The target was a bacterial DUF3088 domain-containing protein, and the binder was a nanobody (VHH). The site lay mostly near the target's C-terminus, where short strands run into a helix.

Target sequence: MAAKDRLFVLDIDYADPAFAPRRFYCKDSVTVEGLLALFPERAGHIELVRVPWPRPRAAVVEALGEANQNLPALAFAEGGFANDIEAVLAALHTRHGFPERHP

Starting nanobody: QVQLQESGGGLVQPGGSLRLSCAASGSIFTDAMMGWYRQPPGKQREWVATIFSVRAFTYADSVKGRFAISRDNAKNTVYLQMNDLKPEDTAVYYCNAVWLGEVSWGQGTQVTVSS

Predicted structure:
């Protein structure tokens, strides 16, 4: 069974205690999840993992280590990851054929 | 089909430096995602570094600050500059290339860090 790349995103609509009672979304997580929604054939090769906002983010820590909890993050099936939005978008394009973000 | 050839491995003392090269041959390669991996003696292969573009790269925590990945697209070559080498960096180092779901691996080059 071939392992898939895993894309970790923050759940949409979360609270941050520093700003209570306000609700938020992560712009970068929405961007990558939007790409998956708009290109379902490409997205079928990626396991999407939605993660609650509060740290520690257990699934992310297990996959990428405690120091690497920034999301969205793409963990590669062969090892390695991207967790900066520029690197995540580049990897989605290069690995899975998604369009590039307009400069 | 992309073929990859690593070079630059060898024996070095702790604290020393080596520069590994991974030359790619084949047709279209300029935007492939490239990575370095290593297999220490008796252990599973582990990820070291990935380069997504000349300005976008990631590193395993164990090598941050000591290793630097780069690429020269004109030469179809990816480099791994390894500084401040430690005995635990001893391994066979492999490069790979990934393009649209296809992964190609090199044959590996031995790096030995020993006093």
């Amino acid at each position: 069974m071939a392992a898939k790349d895993r894309l970790f995103v923050l759940d949409i609509d979360y609270a941050d205690p520093a700003f209570a009672p306000r609700r938020f979304y992560c712009k970068d997580s929405v961007t990558v999840e939007g790409l998956l929604a708009l290109f379902p054939e490409r997205a079928g090769h990626i396991e999407l993992v939605r993660v609650p906002w509060p740290r520690p983010r257990a699934a992310v820590v297990e996959a990428l280590g405690e120091a690497n909890q920034n999301l969205p993050a793409l963990a590669f099936a062969e090892g390695g990851f991207a967790n900066d939005i520029e690197a995540v978008l580049a990897a989605l394009h290069t690995r899975h054929g998604f369009p590039e973000r307009h400069p | 089909q992309v073929q990859l050839q690593e070079s630059g491995g060898g024996l070095v003392q702790p604290g020393g430096s080596l520069r590994l090269s991974c030359a790619a041959s084949g047709s279209i390669f300029t935007d492939a995602m490239m990575g370095w991996y290593r297999q220490p003696p008796g252990k599973q292969r582990e990820w070291v570094a990935t380069i997504f573009s000349v300005r976008a790269f990631t590193y395993a925590d164990s090598v941050k600050g000591r290793f630097a990945i780069s690429r020269d697209n004109a030469k179809n070559t990816v480099y791994l500059q390894m500084n401040d080498l430690k005995p635990e960096d001893t391994a066979v180092y492999y490069c790979n290339a990934v393009w649209l779901g296809e992964v190609s691996w090199g044959q590996g080059t031995q790096v030995t860090v020993s006093s």

Every structure and outcome here came from prediction, not from the bench. Residues are numbered sequentially along each chain, not by an antibody scheme.

At the start, the nanobody's framework residues Y37 and W47 covered target E78 to F81, and its D61 hydrogen bonded to target N68. Binder M33 and F52 met target F76 and the adjacent helix, while CDR3 gripped the helix end at target T94 and R95.

## Design 1: A32G

Judged against the starting nanobody, A32G in CDR1 conferred no real change in predicted binding. Alanine had only grazed target T94, and glycine made no lasting contact, so the methyl group seemed dispensable. The starting sequence remained the current lead.

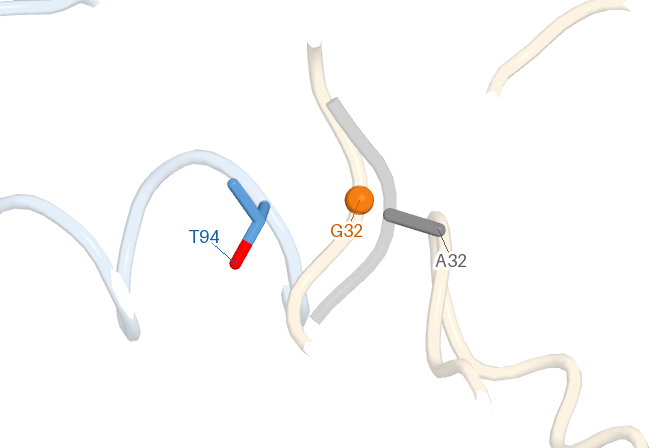
A32G beside target T94, with the old side chain in gray, the new one in orange and target residues in blue. The close-ups each come from a single predicted structure, whose polar contacts are dashed; some don't hold up in repeat predictions, and the text doesn't count them.

## Design 2: F52R and L100R

Following F52R in CDR2 and L100R in CDR3, the nanobody was predicted to bind more weakly. F52 had lain across target F76, A82, A87 and A91, whereas arginine reached only A87. R100 kept the backbone hydrogen bond to target T94. Putting a charge on a nonpolar patch was a plausible cost, though either mutation could have been responsible. Neither was kept.

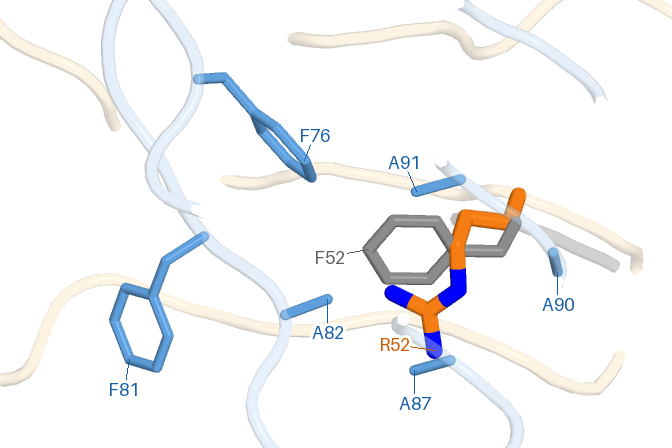
F52R with target F76, A82, A87 and A91.

## Design 3: L100T

Against the current lead, the L100T variant lost on predicted affinity and was dropped. The main-chain bond to target T94 survived, so the contacts did not explain the loss. A beta-branched residue may have suited this stretch of CDR3 less well.

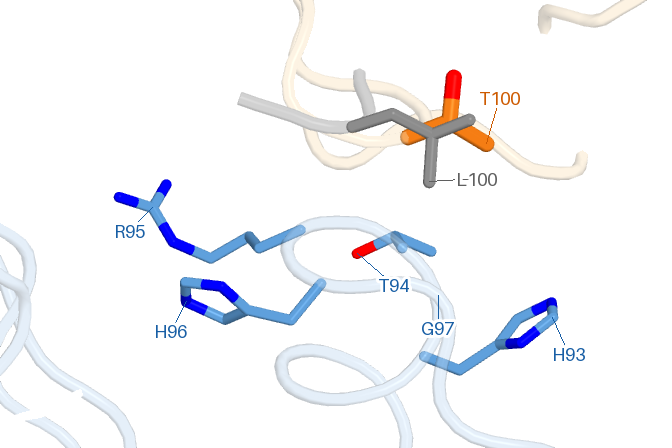
L100T alongside target H93 to G97.

## Design 4: F57A

Compared with the current lead, F57A in CDR2 conferred improved binding in the model and was carried forward. Neither side chain made steady contact with the target, but binder D31 gained a backbone hydrogen bond to target T94. The benefit was presumably indirect, perhaps from the loops settling differently without the ring.

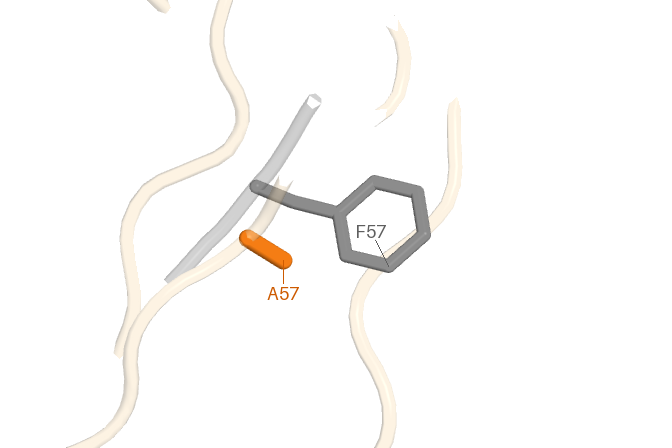
F57A, with no target residue near enough to be drawn.

## Design 5: T58I

With T58I in CDR2, the nanobody was expected to bind more strongly, and this became the current lead. Threonine had rested on target F81 and hydrogen bonded to its backbone. Isoleucine gave that up to sit against target F76 and A82, while binder F52 left those residues and picked up target A90.

Binder M33 also reached target T94 and binder W105 met target E78, although the new bond from binder D31 disappeared. Nonpolar packing here, with the accompanying rearrangement, apparently outweighed the lost hydrogen bonds.

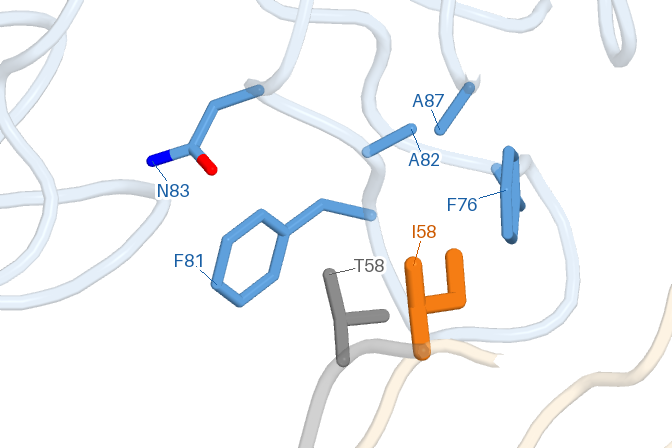
T58I with target F76, F81 and A82.

## Design 6: W99M

The W99M variant lost heavily to the current lead on predicted affinity. The CDR3 tryptophan had pressed against target T94, which methionine scarcely reached. A thin, flexible chain probably could not replace the broad indole face, and tryptophan stayed.

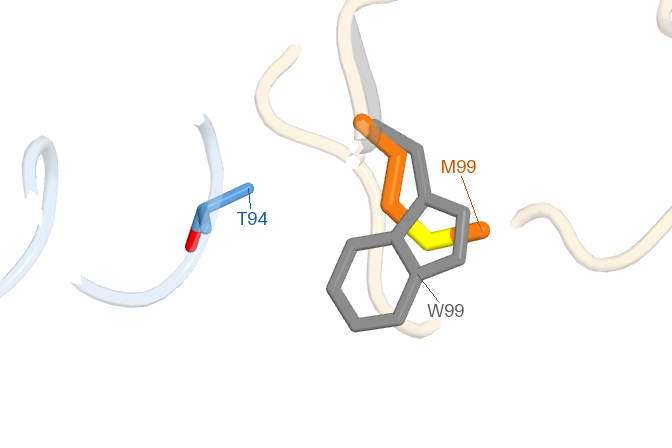
W99M next to target T94.

## Design 7: T50I and L100F

Judged against the current lead, T50I in CDR2 together with L100F conferred greatly diminished predicted binding, and both were discarded. Each added packing: I50 against target F76, which threonine had only brushed, and F100 against target H93, T94 and G97. However, binder Y37 lost its packing and hydrogen bond with target G79, and binder M33 came off target T94. The extra bulk may have tilted the framework away from the strand.

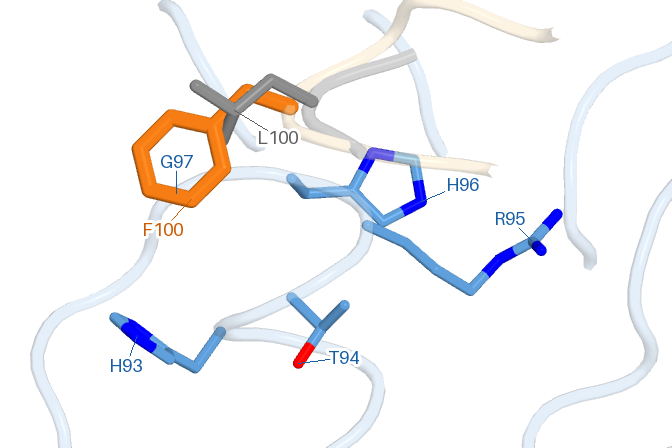
L100F alongside target H93 to G97.

## Design 8: V98F

Following V98F in CDR3, the nanobody was predicted to bind far more weakly, so valine was retained. It had sat against target R95. The mutant could not be placed reliably on the target, leaving crowding by the larger ring as a reasonable guess only.

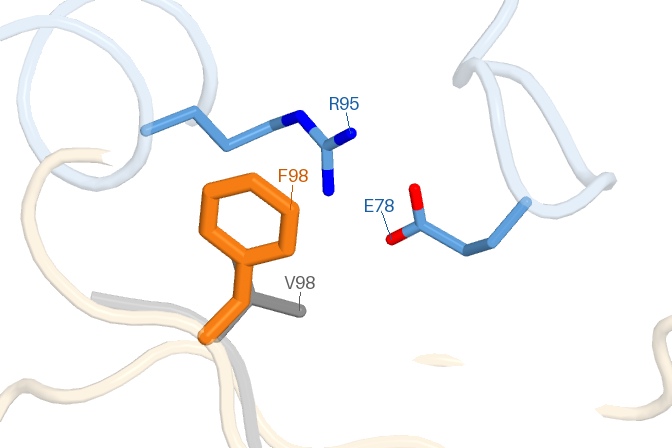
V98F with target E78 and R95.

## Design 9: F52D and L100Y

Against the current lead, the variant with F52D and L100Y lost by a wide margin on computed affinity and was set aside. F52 had covered target A87, A90 and A91, while aspartate just skimmed A90. Y100 kept the backbone bond and added contact with target G97. Binder M33 left target T94, and binder I58 left target F76. Alanines offer a carboxylate little in return for shedding water, but this design could not apportion the blame.

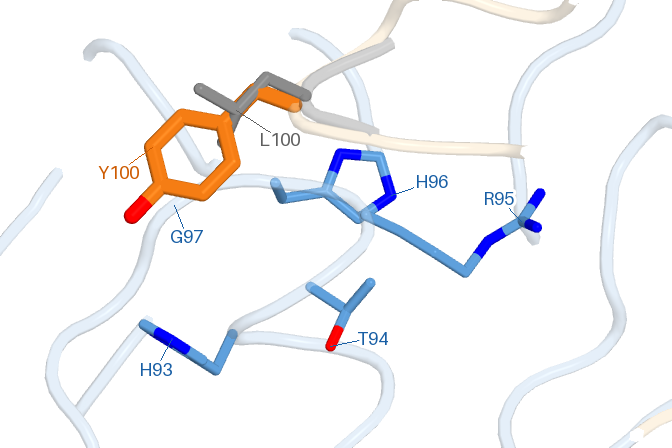
L100Y with target H93 to G97.

## Design 10: F52A and V98L

Relative to the current lead, F52A with V98L conferred much poorer modelled binding, and neither went forward. No dependable binding geometry emerged. Alanine removed the ring that had covered the target's helical alanines, and leucine added bulk beside target R95. Either could have mattered.

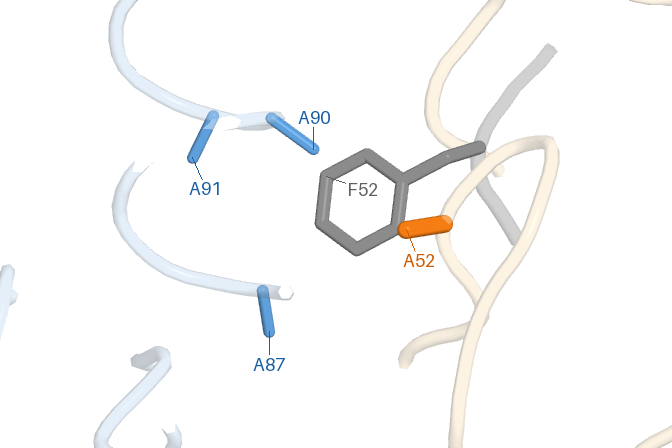
F52A facing target A87, A90 and A91.

## Design 11: T50A

After T50A, the nanobody was expected to bind about as strongly as before, and the current lead stood. A glancing contact with target F76 vanished, suggesting that the threonine contributed little to the interface.

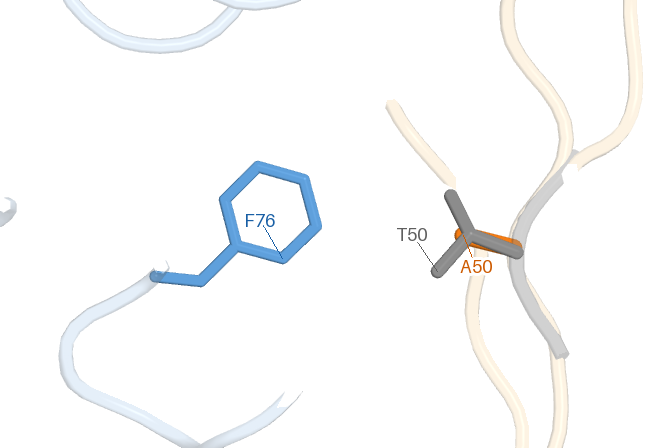
T50A near target F76.

## Design 12: W99T

The W99T variant fell far behind the current lead on predicted affinity and was rejected. Like methionine, threonine made only marginal contact with target T94. Similar losses with nonpolar and polar replacements pointed to the size and shape of tryptophan as what mattered.

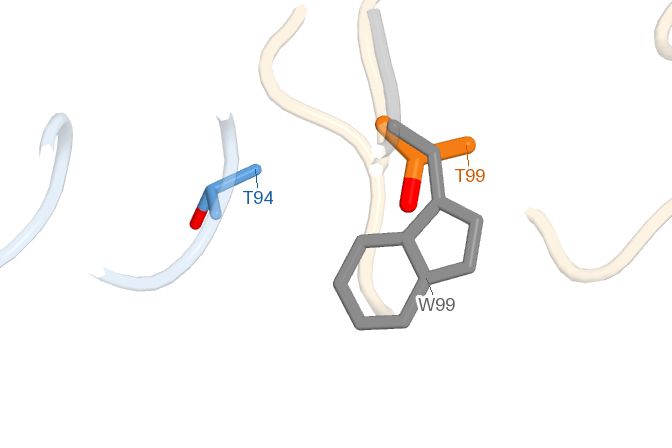
W99T next to target T94.

## Design 13: I58T and W99Y

Judged against the current lead, I58T with W99Y conferred diminished predicted binding and was not adopted. T58 regained its bond to the target F81 backbone but gave up target F76 and A82, largely undoing the earlier rearrangement. Y99 hardly met target T94. Since the reversion alone would be expected to cost something, tyrosine's share was uncertain.

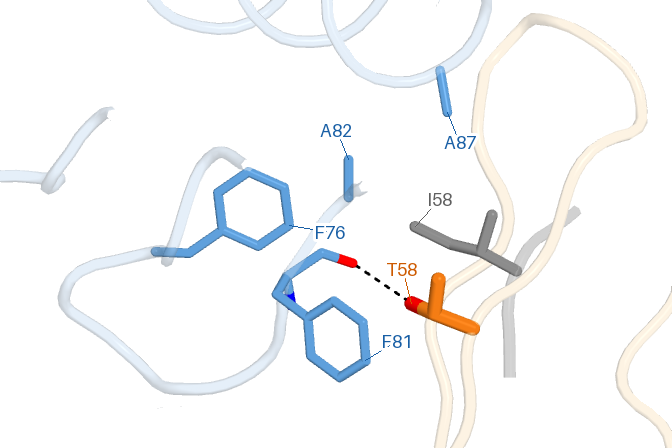
I58T with target F76, F81, A82 and A87.

## Design 14: V98A

Following V98A, modelled binding was about as strong as before, and the current lead kept its valine. Alanine only brushed target E78, T94 and R95, but binder V103 gained contact with target E78, perhaps offsetting the lost packing on R95. This position seemed to tolerate shrinking better than growing.

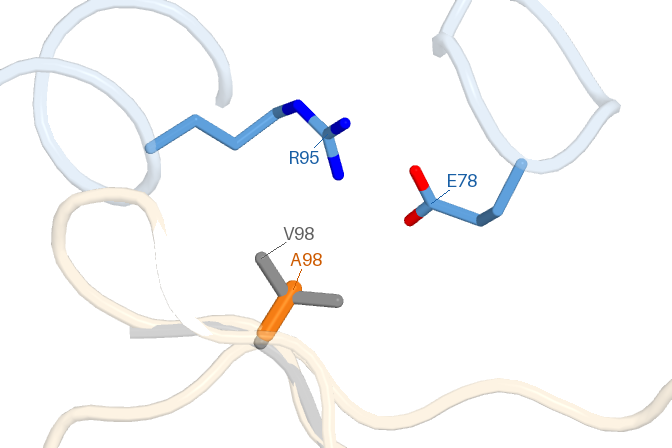
V98A with target E78 and R95.

## Design 15: L100Y

Against the current lead, the L100Y variant lost badly on computed affinity, and leucine stayed. Tyrosine preserved the bond to target T94 and added packing on target G97, so the contacts offered no explanation. This mutation alone was enough for a large loss, which meant that design 9 said little about F52D.

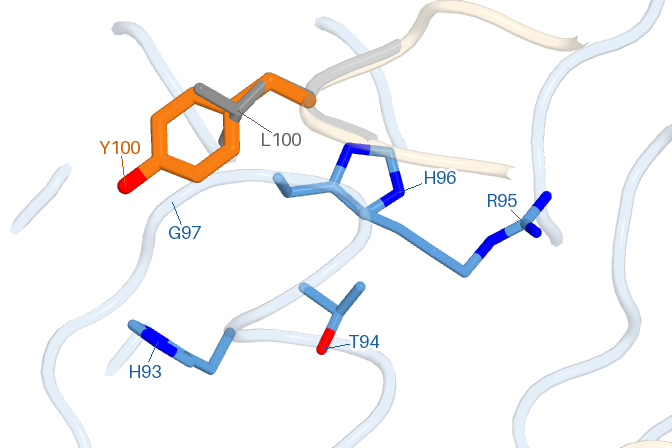
L100Y alongside target H93 to G97.

## Design 16: A56V and G101R

Compared with the current lead, A56V in CDR2 with G101R in CDR3 conferred improved predicted binding, and both were kept. A56 had made no steady contact, whereas valine reached target E86 and A87. R101 retained glycine's main-chain bond to target R95 and laid its side chain against target H45 and H96. Both seemed to extend the interface without disturbing existing contacts, though neither was tested alone.

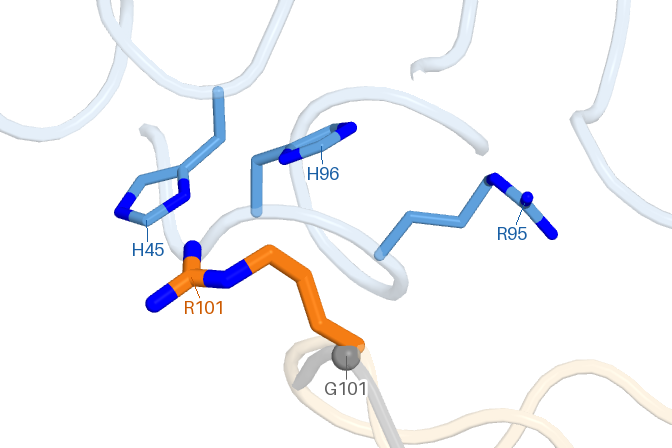
G101R with target H45, R95 and H96.

## Design 17: M33D and R101Y

Following M33D in CDR1 and R101Y, the nanobody was predicted to bind more weakly, and the pair was dropped. Aspartate stayed against target T94 and hydrogen bonded to it, but lost methionine's contacts with target F76 and R95. Tyrosine kept arginine's contacts and added a bond to the backbone of target H96. Lost packing and a partly buried charge at binder position 33 seemed the likelier cause, but the effects were not separated.

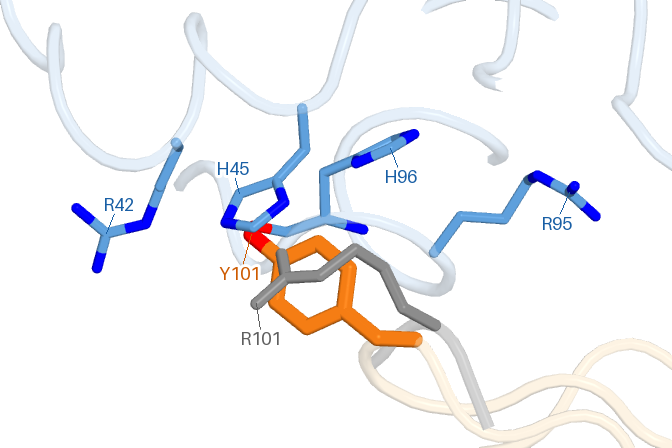
R101Y with target R42, H45, R95 and H96.

## The final design

Design 16 was the best overall. It carried F57A, T58I, A56V and G101R, had a confidently modelled interface, and was predicted to bind far better than the starting nanobody.

Final sequence: QVQLQESGGGLVQPGGSLRLSCAASGSIFTDAMMGWYRQPPGKQREWVATIFSVRVAIYADSVKGRFAISRDNAKNTVYLQMNDLKPEDTAVYYCNAVWLREVSWGQGTQVTVSS

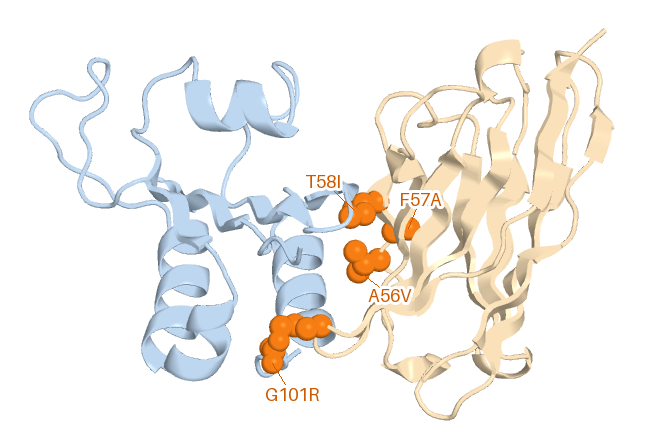
The final complex, with the target in pale blue, the nanobody in pale orange and the mutated side chains as orange spheres.

## What this target wants

The predictions favored nonpolar coverage of target F76 and the nearby alanines, supplied by binder M33, F52 and I58. The evidence was cleanest for isoleucine over threonine at 58, since the other two were only mutated in pairs. Binder Y37 and W47 held the strand around target G79, while in CDR2 alanine was preferred to phenylalanine at 57.

In CDR3, the models favored a small side chain at 98, tryptophan at 99 and leucine at 100, with main-chain bonds from 100 and 101 to target T94 and R95. Binder V56 and R101 together usefully widened the footprint.

The predictions argued against bulk at binder position 98, smaller residues at 99, and threonine or aromatics at 100, and more tentatively against charge at 33 or 52. Extra contacts or hydrogen bonds were not enough by themselves, as several designs gained them and still lost predicted affinity.